A phenylalanine set in a β-strand, amid a surface crowded with arginines, is the most distinctive residue of the site considered here. The site belongs to the protein component of ribonuclease P from a gammaproteobacterium, which works with a catalytic RNA to trim precursor tRNAs.

The target sequence was: MTSGITSGRAVLRAGQKLCTAAEFERARKSRSRQSNSLFSVQWIENGLGGARIGMAVGVRAVGAAVTRNRVRRLIRESFRLRRQELPAVDIFVIARSGVRSASNAQVFASLERLWREIRA

The starting minibinder was: QSEEEREEERLFAAGALSMWLRALIRRAKRQGKSQAVIEDLRRQHREVMKAFTGNEVEFEGDEDQ

Structure prediction before any mutation:
Amino acid sequence: MTSGITSGRAVLRAGQKLCTAAEFERARKSRSRQSNSLFSVQWIENGLGGARIGMAVGVRAVGAAVTRNRVRRLIRESFRLRRQELPAVDIFVIARSGVRSASNAQVFASLERLWREIRA
Amino acid sequence: QSEEEREEERLFAAGALSMWLRALIRRAKRQGKSQAVIEDLRRQHREVMKAFTGNEVEFEGDEDQ
């Protein structure tokens, strides 16, 4: 049984072994990642007809709710504009503390550079 | 390793597991698996989101797409 996900520790959720968490973890080590000062991203082929996105825009890294909501909106808009040009991958975006002082233009430029690195 | 890098690794792990569970849910639905199987996968997905991130992680797109 994998350890449960607990506050303050980087552990995977305790779950059923039949869900192949160990197999997923081995594949995760080869997962594509890219970072810059504003965002970190990872992606994996999804076997669907198009790209999908998940995001982590947290209090610790990003701060105030107004800023978090602005950042989430900018990520969604940037993704929406480029989605049809991306491969069929699931993308997970993590906002970094640098985004707190970034203008909208800087955020878009940062995301555009990251999308260009994403290949299946 | 900086504190921000450790947090990123935690979030990447949670994100990867979440994306994988969402894929399993979609596959289970396409295959006509029982509601009990689908709900167990949804429970695991909720537990991952709660344990790693509280409400800081959002995913776009429906499981059904």
């Amino acid at each position: 049984m994998t350890s449960g996900i607990t506050s303050g520790r980087a552990v995977l959720r305790a779950g059923q072994k039949l869900c192949t968490a160990a197999e997923f973890e081995r594949a995760r080590k080869s997962r594509s990642r890219q970072s810059n000062s504003l965002f970190s991203v990872q992606w994996i082929e999804n076997g669907l007809g198009g790209a999908r996105i998940g995001m982590a825009v947290g209090v610790r890294a990003v701060g105030a709710a107004v800023t978090r909501n602005r950042v989430r909106r900018l990520i969604r808009e940037s993704f929406r504009l480029r989605r049809q040009e991306l491969p069929a991958v699931d993308i997970f975006v993590i906002a970094r503390s640098g985004v707190r002082s970034a203008s909208n233009a800087q955020v878009f430029a940062s995301l555009e550079r990251l999308w260009r690195e994403i290949r299946a | 390793q900086s504190e921000e890098e450790r947090e990123e690794e935690r979030l990447f792990a949670a994100g990867a597991l979440s994306m994988w569970l969402r894929a399993l849910i979609r596959r289970a639905k396409r295959q006509g698996k029982s509601q009990a199987v689908i709900e167990d996968l949804r429970r695991q997905h909720r537990e991952v989101m709660k344990a790693f991130t509280g409400n800081e992680v959002e995913f776009e797109g429906d499981e059904d797409q």

Structures and binding outcomes alike were computed, not measured, and any of them may be mistaken.

The phenylalanine is the target's F92. Around it lie the target's I94, A56 and G54, and beyond them R33, R52, R72, R76 and R96. The starting binder met this surface with two elements. Its first helix laid F12, L11 and M19 over the nonpolar strands and held E8 and E9 near arginines. Its C-terminal strand, residues 55 to 60, paired with the target strand running from I53 to V57.

The first step joined R22->H, E47->K and F52->M, and the resulting binder was predicted to be about as tight as the working design, which stayed unchanged. R22 had been a like charge close to the target's R52, and H22 hardly reached it. Position 47 touched nothing in either form. F52, on the second helix, gave up its packing on the target's V11 when it became methionine. Relief from charge repulsion may have offset that lost contact, though the pose also moved.

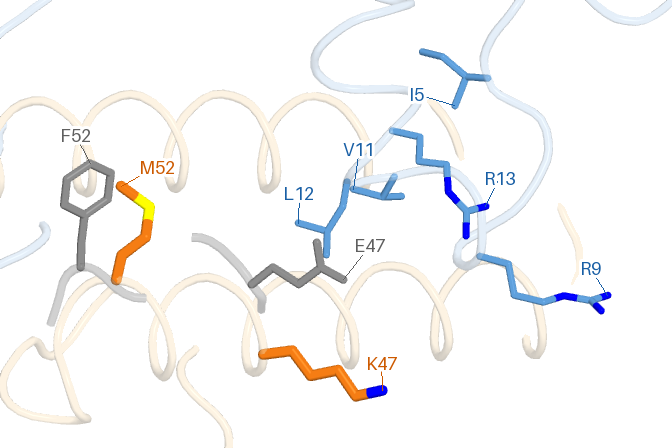
Close-up of F52->M and E47->K with the target's I5, R9, V11, L12 and R13; the old side chain is gray, the new one orange and the target blue. Throughout, dashed lines are the polar contacts of just the one model drawn; the text goes by what most predictions agree on, which may be fewer bonds.

The next step combined N55->Y, E56->D and E60->L, all in the binder's strand; the predicted binding call was a large gain, and all three were carried forward. Y55 packed on the target's A56, V57 and G58, where N55 had made no steady contact. D56 lost the contacts of E56. L60 kept the backbone pairing with the target's I53 but exchanged a salt bridge with R76 for packing on I53, M55, R76 and F79. The added nonpolar contact plausibly helped, but the replacements came together and the pose shifted, so none can be credited alone.

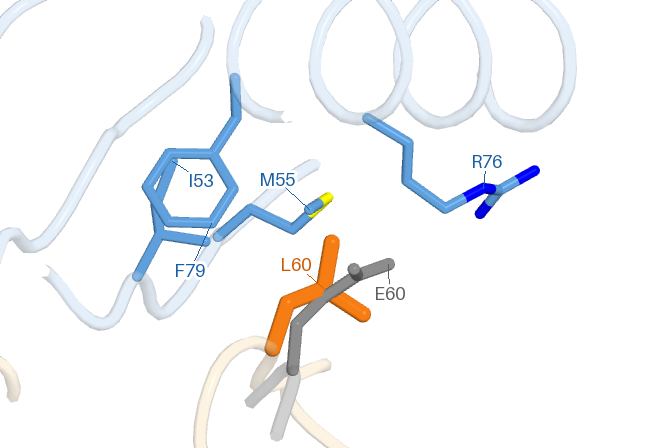
Close-up of E60->L with the target's I53, M55, R76 and F79.

With that binder as the working design, E4->M, A23->R and R42->E were evaluated, and the result was predicted to bind more weakly, so it was set aside. E4 had hydrogen-bonded to the target's S97, whereas M4 packed on R60 instead. R23 gained a side-chain hydrogen bond to the backbone of the target's E45, and position 42 touched nothing before or after. With one polar link lost and another gained, the contacts do not clearly explain the decline.

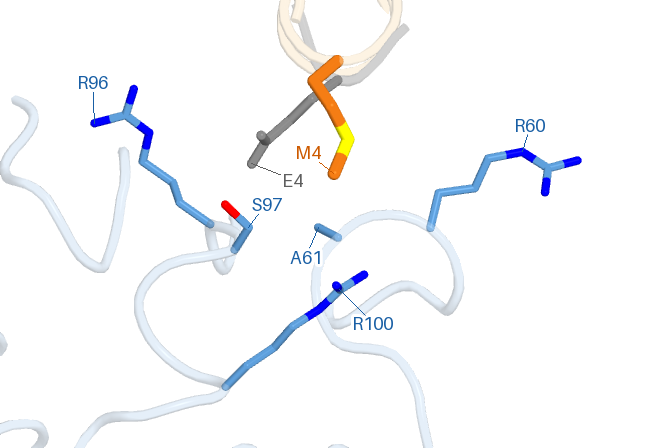
Close-up of E4->M with the target's R60, A61, R96, S97 and R100.

E3->K, E7->L and L24->I followed, and predicted affinity for the target worsened; the working design was retained. E7 had both packed on the target's R60 and formed a salt bridge with it, and L7 kept only the packing. K3 made no steady contact. I24 still packed on C19 but met L12 in place of L18. Losing a negative charge beside R60 may have contributed.

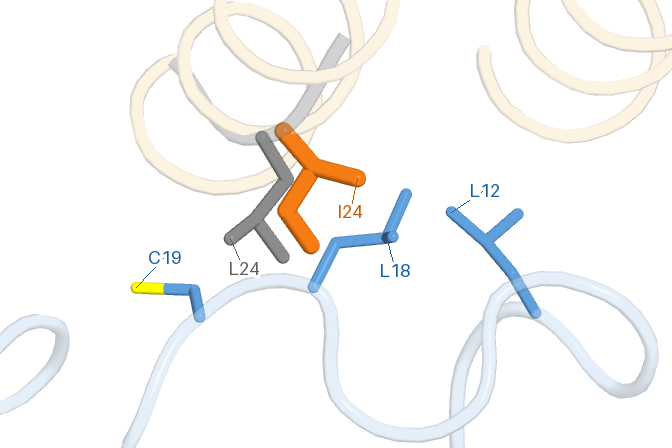
Close-up of L24->I with the target's L12, L18 and C19.

The following step put E7->D, S18->F and V57->G into the working design, and the product was predicted to be a far looser binder, so nothing was kept. Beforehand, E7 held the target's R60, while S18 and V57 both packed on F92. Afterwards the model placed none of the three reliably, so their new contacts cannot be read. Glycine has no side chain with which to replace valine's packing on F92, which is one plausible part of the loss.

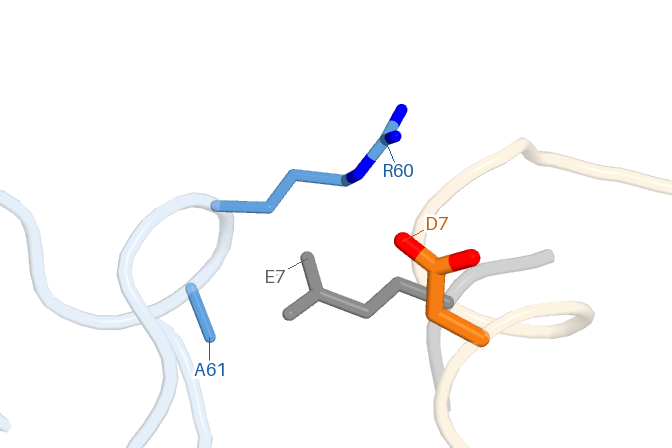
Close-up of E7->D with the target's R60 and A61.

For L11->E, E58->Q and D62->Q, the predicted binding call was a large loss, and the working design stood. L11 had packed on the target's I94, E58 had bridged to R76 while pairing through its backbone with M55, and D62 had bridged to R52. Again the binder could not be placed with confidence. A charged side chain at position 11 would probably sit poorly against nonpolar I94, but the step does not separate that effect from the two others.

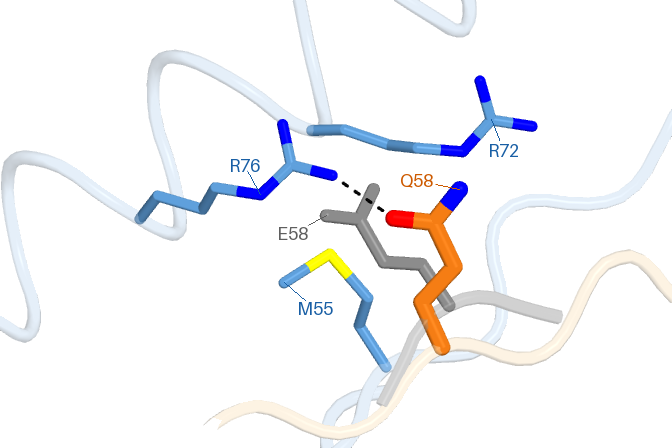
Close-up of E58->Q with the target's M55, R72 and R76.

L11->Y, L17->W and L60->W were then evaluated together, and this binder was predicted to bind more weakly than the working design, which was kept. Y11 still packed on the target's I94 and added A56 and G58. W17 moved from V11 to C19. W60 packed on R52 and I53 but lost M55, R76 and F79, along with the backbone pairing to I53. Tryptophan's bulk may have disturbed the strand there, although the whole pose shifted.

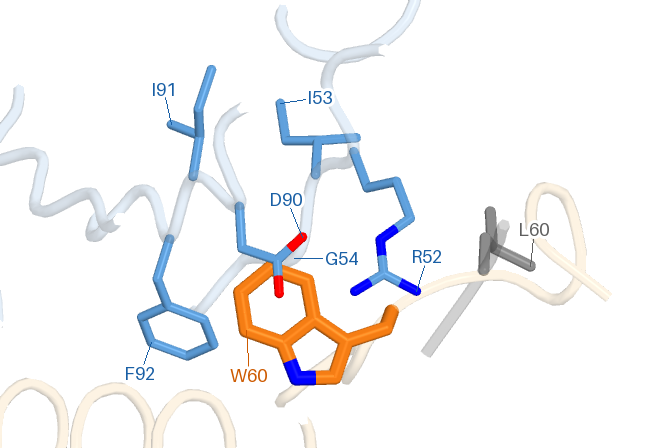
Close-up of L60->W, with the old binder laid onto the new pose, and the target's R52, I53, G54, D90, I91 and F92.

The next step introduced E4->M, L17->K and A23->R, and predicted affinity improved greatly; the three replacements joined the working design. M4 gave up the hydrogen bonds to the target's S97, and the binder's K17 only grazed F24. R23, by contrast, hydrogen-bonded through its side chain to the backbone of the target's K17, L18 and N46 and packed on K17, L18 and L48. Elsewhere E9 gained salt bridges with R31 and R33. Better charge pairing may have helped, but the pose had moved and no single replacement was isolated.

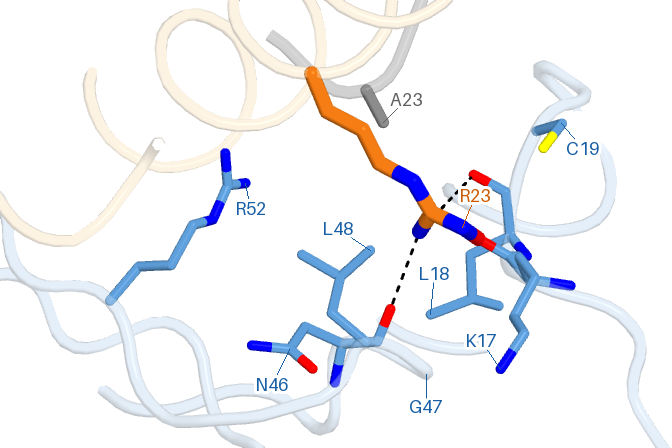
Close-up of A23->R, with the old binder laid onto the new pose, and the target's K17, L18, C19, N46, G47, L48 and R52.

Against this new working design, E3->L, R23->Q and E58->Q gave a binder predicted to be about equally tight, and it was not carried forward. Position 3 touched nothing in either form. Q23 kept only the packing on the target's L48. Q58 preserved the backbone pairing with M55 and replaced salt bridges to R72 and R76 with hydrogen bonds. Glutamine's polarity probably made up for much of the missing charge.

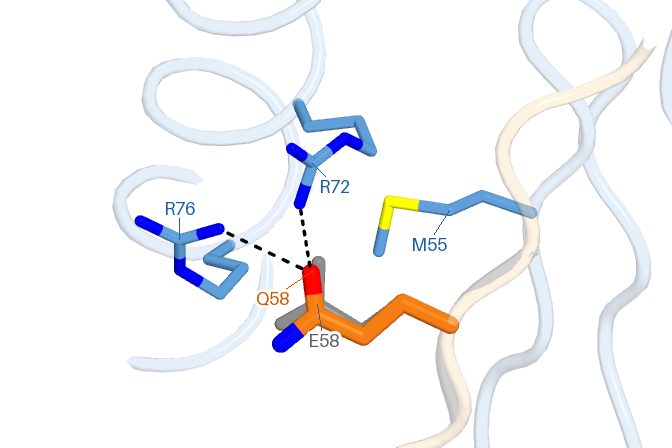
Close-up of E58->Q with the target's M55, R72 and R76.

L11->V, D56->A and L60->I came next, with essentially no change in the predicted binding call, and the working design remained. V11 still packed on the target's I94, and I60 kept both its backbone pairing with I53 and its packing on I53, R76 and F79. A56 lost D56's salt bridges with R68 and R72 but retained the backbone pairing with V57. The similar nonpolar character at 11 and 60 probably explains part of the tolerance.

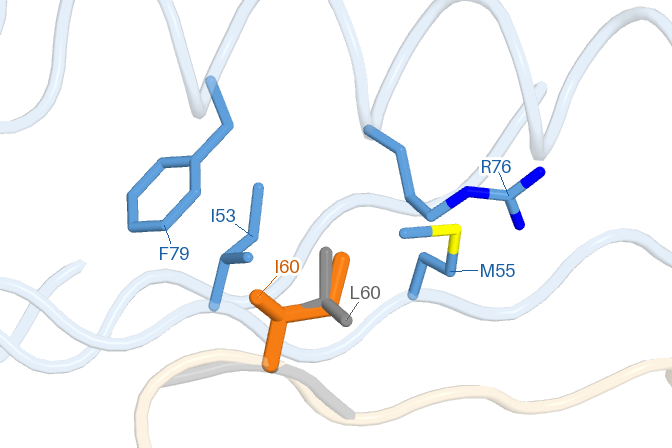
Close-up of L60->I with the target's I53, M55, R76 and F79.

W20->F, R23->Q and Y55->N were evaluated next, and the binder was predicted to bind about as strongly as the working design, which was not replaced. F20 still packed on the target's T20 and F24 but lost the hydrogen bond to the backbone of L18. Q23 again kept only L48. N55 packed on the same A56, V57 and G58 as Y55 had. An aromatic ring retained at position 20 may have limited the cost.

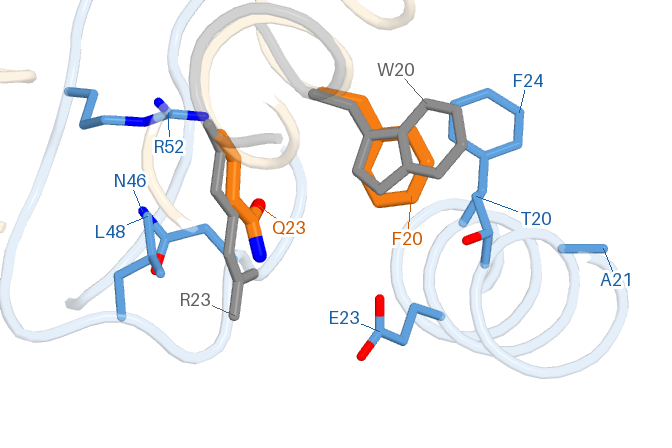
Close-up of W20->F and R23->Q with the target's T20, A21, E23, F24, N46, L48 and R52.

With R23->Y, R27->M and L60->K, predicted affinity was broadly maintained, and the working design continued. Y23 held on to the target's L48, while M27 lost R27's packing on C19. K60 kept the pairing with I53 and the packing on I53, R76 and F79. The long hydrocarbon part of lysine may have stood in for leucine, despite a positive charge near R76.

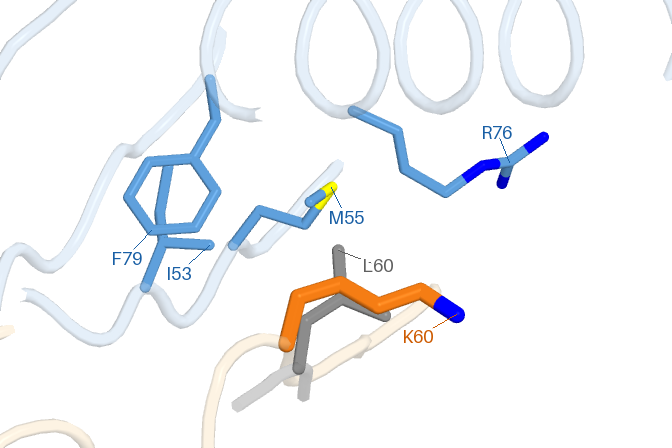
Close-up of L60->K with the target's I53, M55, R76 and F79.

The step that followed joined E9->Q, M19->K and G61->Q and was predicted to yield a looser binder, so the working design was unchanged. Q9 lost the salt bridges with the target's R31 and R33. K19 kept packing on D90 but lost I53 and G54, and its charge lay close to R52. Q61 no longer made the backbone hydrogen bond to R83 that G61 had made. Removing a negative charge and adding a positive one probably suited this arginine-rich surface badly.

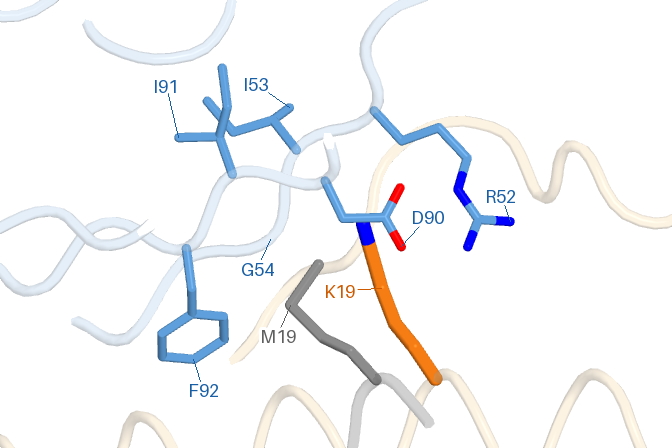
Close-up of M19->K with the target's R52, I53, G54, D90, I91 and F92.

For F12->Q, A16->Y and R27->Y, the predicted binding call was a large loss, and none was kept. F12 had packed on the target's R33, S40, V41, Q42, F92 and I94. Q12 retained only Q42 and I94, with a new side-chain hydrogen bond to S40. Y16 still packed on F24 and added Q42, while Y27 lost C19. The loss of a large aromatic surface at position 12 is the likeliest contributor, though it was not tested alone.

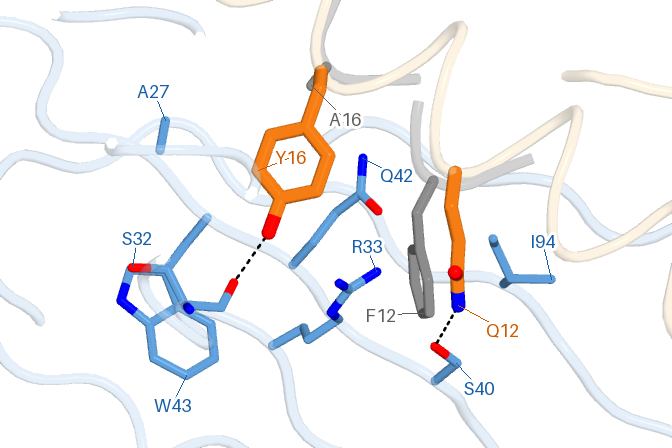
Close-up of F12->Q and A16->Y with the target's A27, S32, R33, S40, Q42, W43 and I94.

E9->A, K17->L and R23->S were evaluated together, and this binder was predicted to bind far more weakly than the working design, which was retained. A9 lost both salt bridges with the target's R31 and R33, and S23 lost every contact of R23. L17 did pack on F24, but the pose shifted and F12 lost V41 and F92. Losing the negative charge at position 9 was probably harmful.

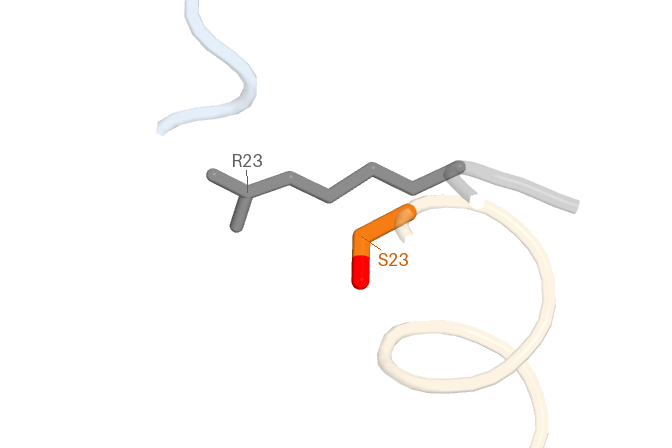
Close-up of R23->S, with the old binder laid onto the new pose; no target residue is close enough to be drawn.

The next step took Q31->A, H45->Y and V48->A, and predicted affinity was about the same, leaving the working design in place. None of these positions touched the target before or after. Their distance from the interface probably accounts for the small effect.

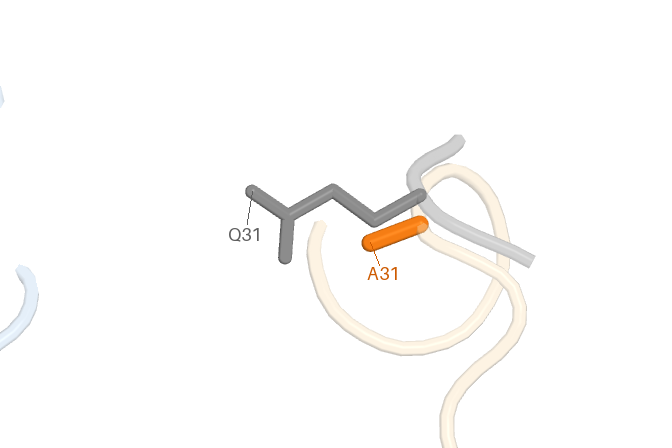
Close-up of Q31->A; no target residue is close enough to be drawn.

E8->K, L11->M and Y55->F were then combined, and the resulting binder was predicted to be far looser than the working design, so it was rejected. K8 lost a hydrogen bond to the target's S40, packing on I94 and a salt bridge with R96. M11 scarcely reached I94, whereas F55 packed just as Y55 had. Reversing the charge at position 8, near R96, is a plausible main cause.

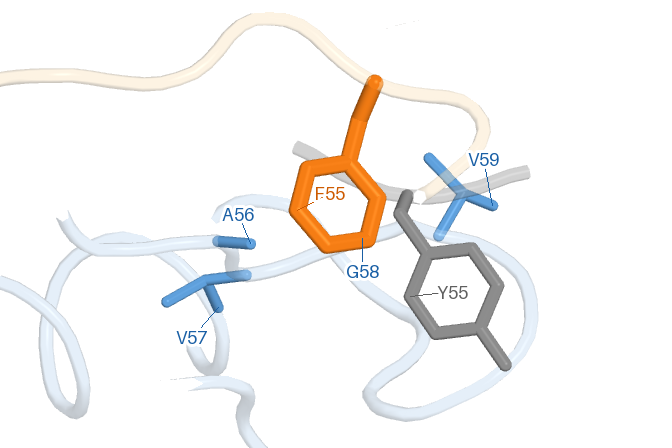
Close-up of Y55->F with the target's A56, V57, G58 and V59.

The best binder overall was therefore the one formed when E4->M, L17->K and A23->R were added to N55->Y, E56->D and E60->L. It was predicted to bind far more strongly than the starting design.

The final sequence was: QSEMEREEERLFAAGAKSMWLRRLIRRAKRQGKSQAVIEDLRRQHREVMKAFTGYDVEFLGDEDQ

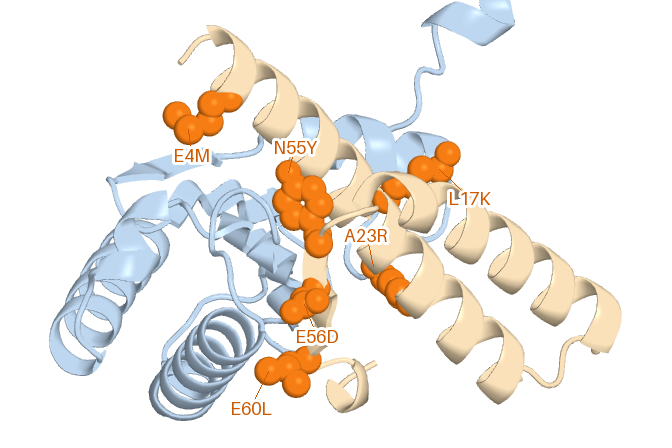
The whole final complex, with the target pale blue, the binder pale orange and the side chains that differ from the start shown as orange spheres.

Taken together, the predictions favored a binder that answered this target's arginines with negative charge and its strands with nonpolar surface. On the first helix, E8 and E9 faced R96, R31 and R33, and every group that removed either charge was predicted to lose. F12 called for a large aromatic side chain. Position 11 accepted leucine or valine against I94, while glutamate, tyrosine and methionine appeared only in losing groups. Lysine at 19 is best avoided near R52. Position 23 tolerated arginine, glutamine or tyrosine, all of which packed on L48; serine, which did not, fell in a losing group.

On the strand, backbone pairing with I53, M55 and V57 seemed to matter more than exact side chains. Position 60 accepted leucine, isoleucine or lysine, but tryptophan came with a loss. Position 55 accepted tyrosine or asparagine, and 56 tolerated alanine. Glutamate at 58 could become glutamine in one background, although the same replacement also sat in a failed group. Glycine at 57 looked unwise. Since replacements were always made in groups, these remain preferences suggested by the predictions, not proven rules.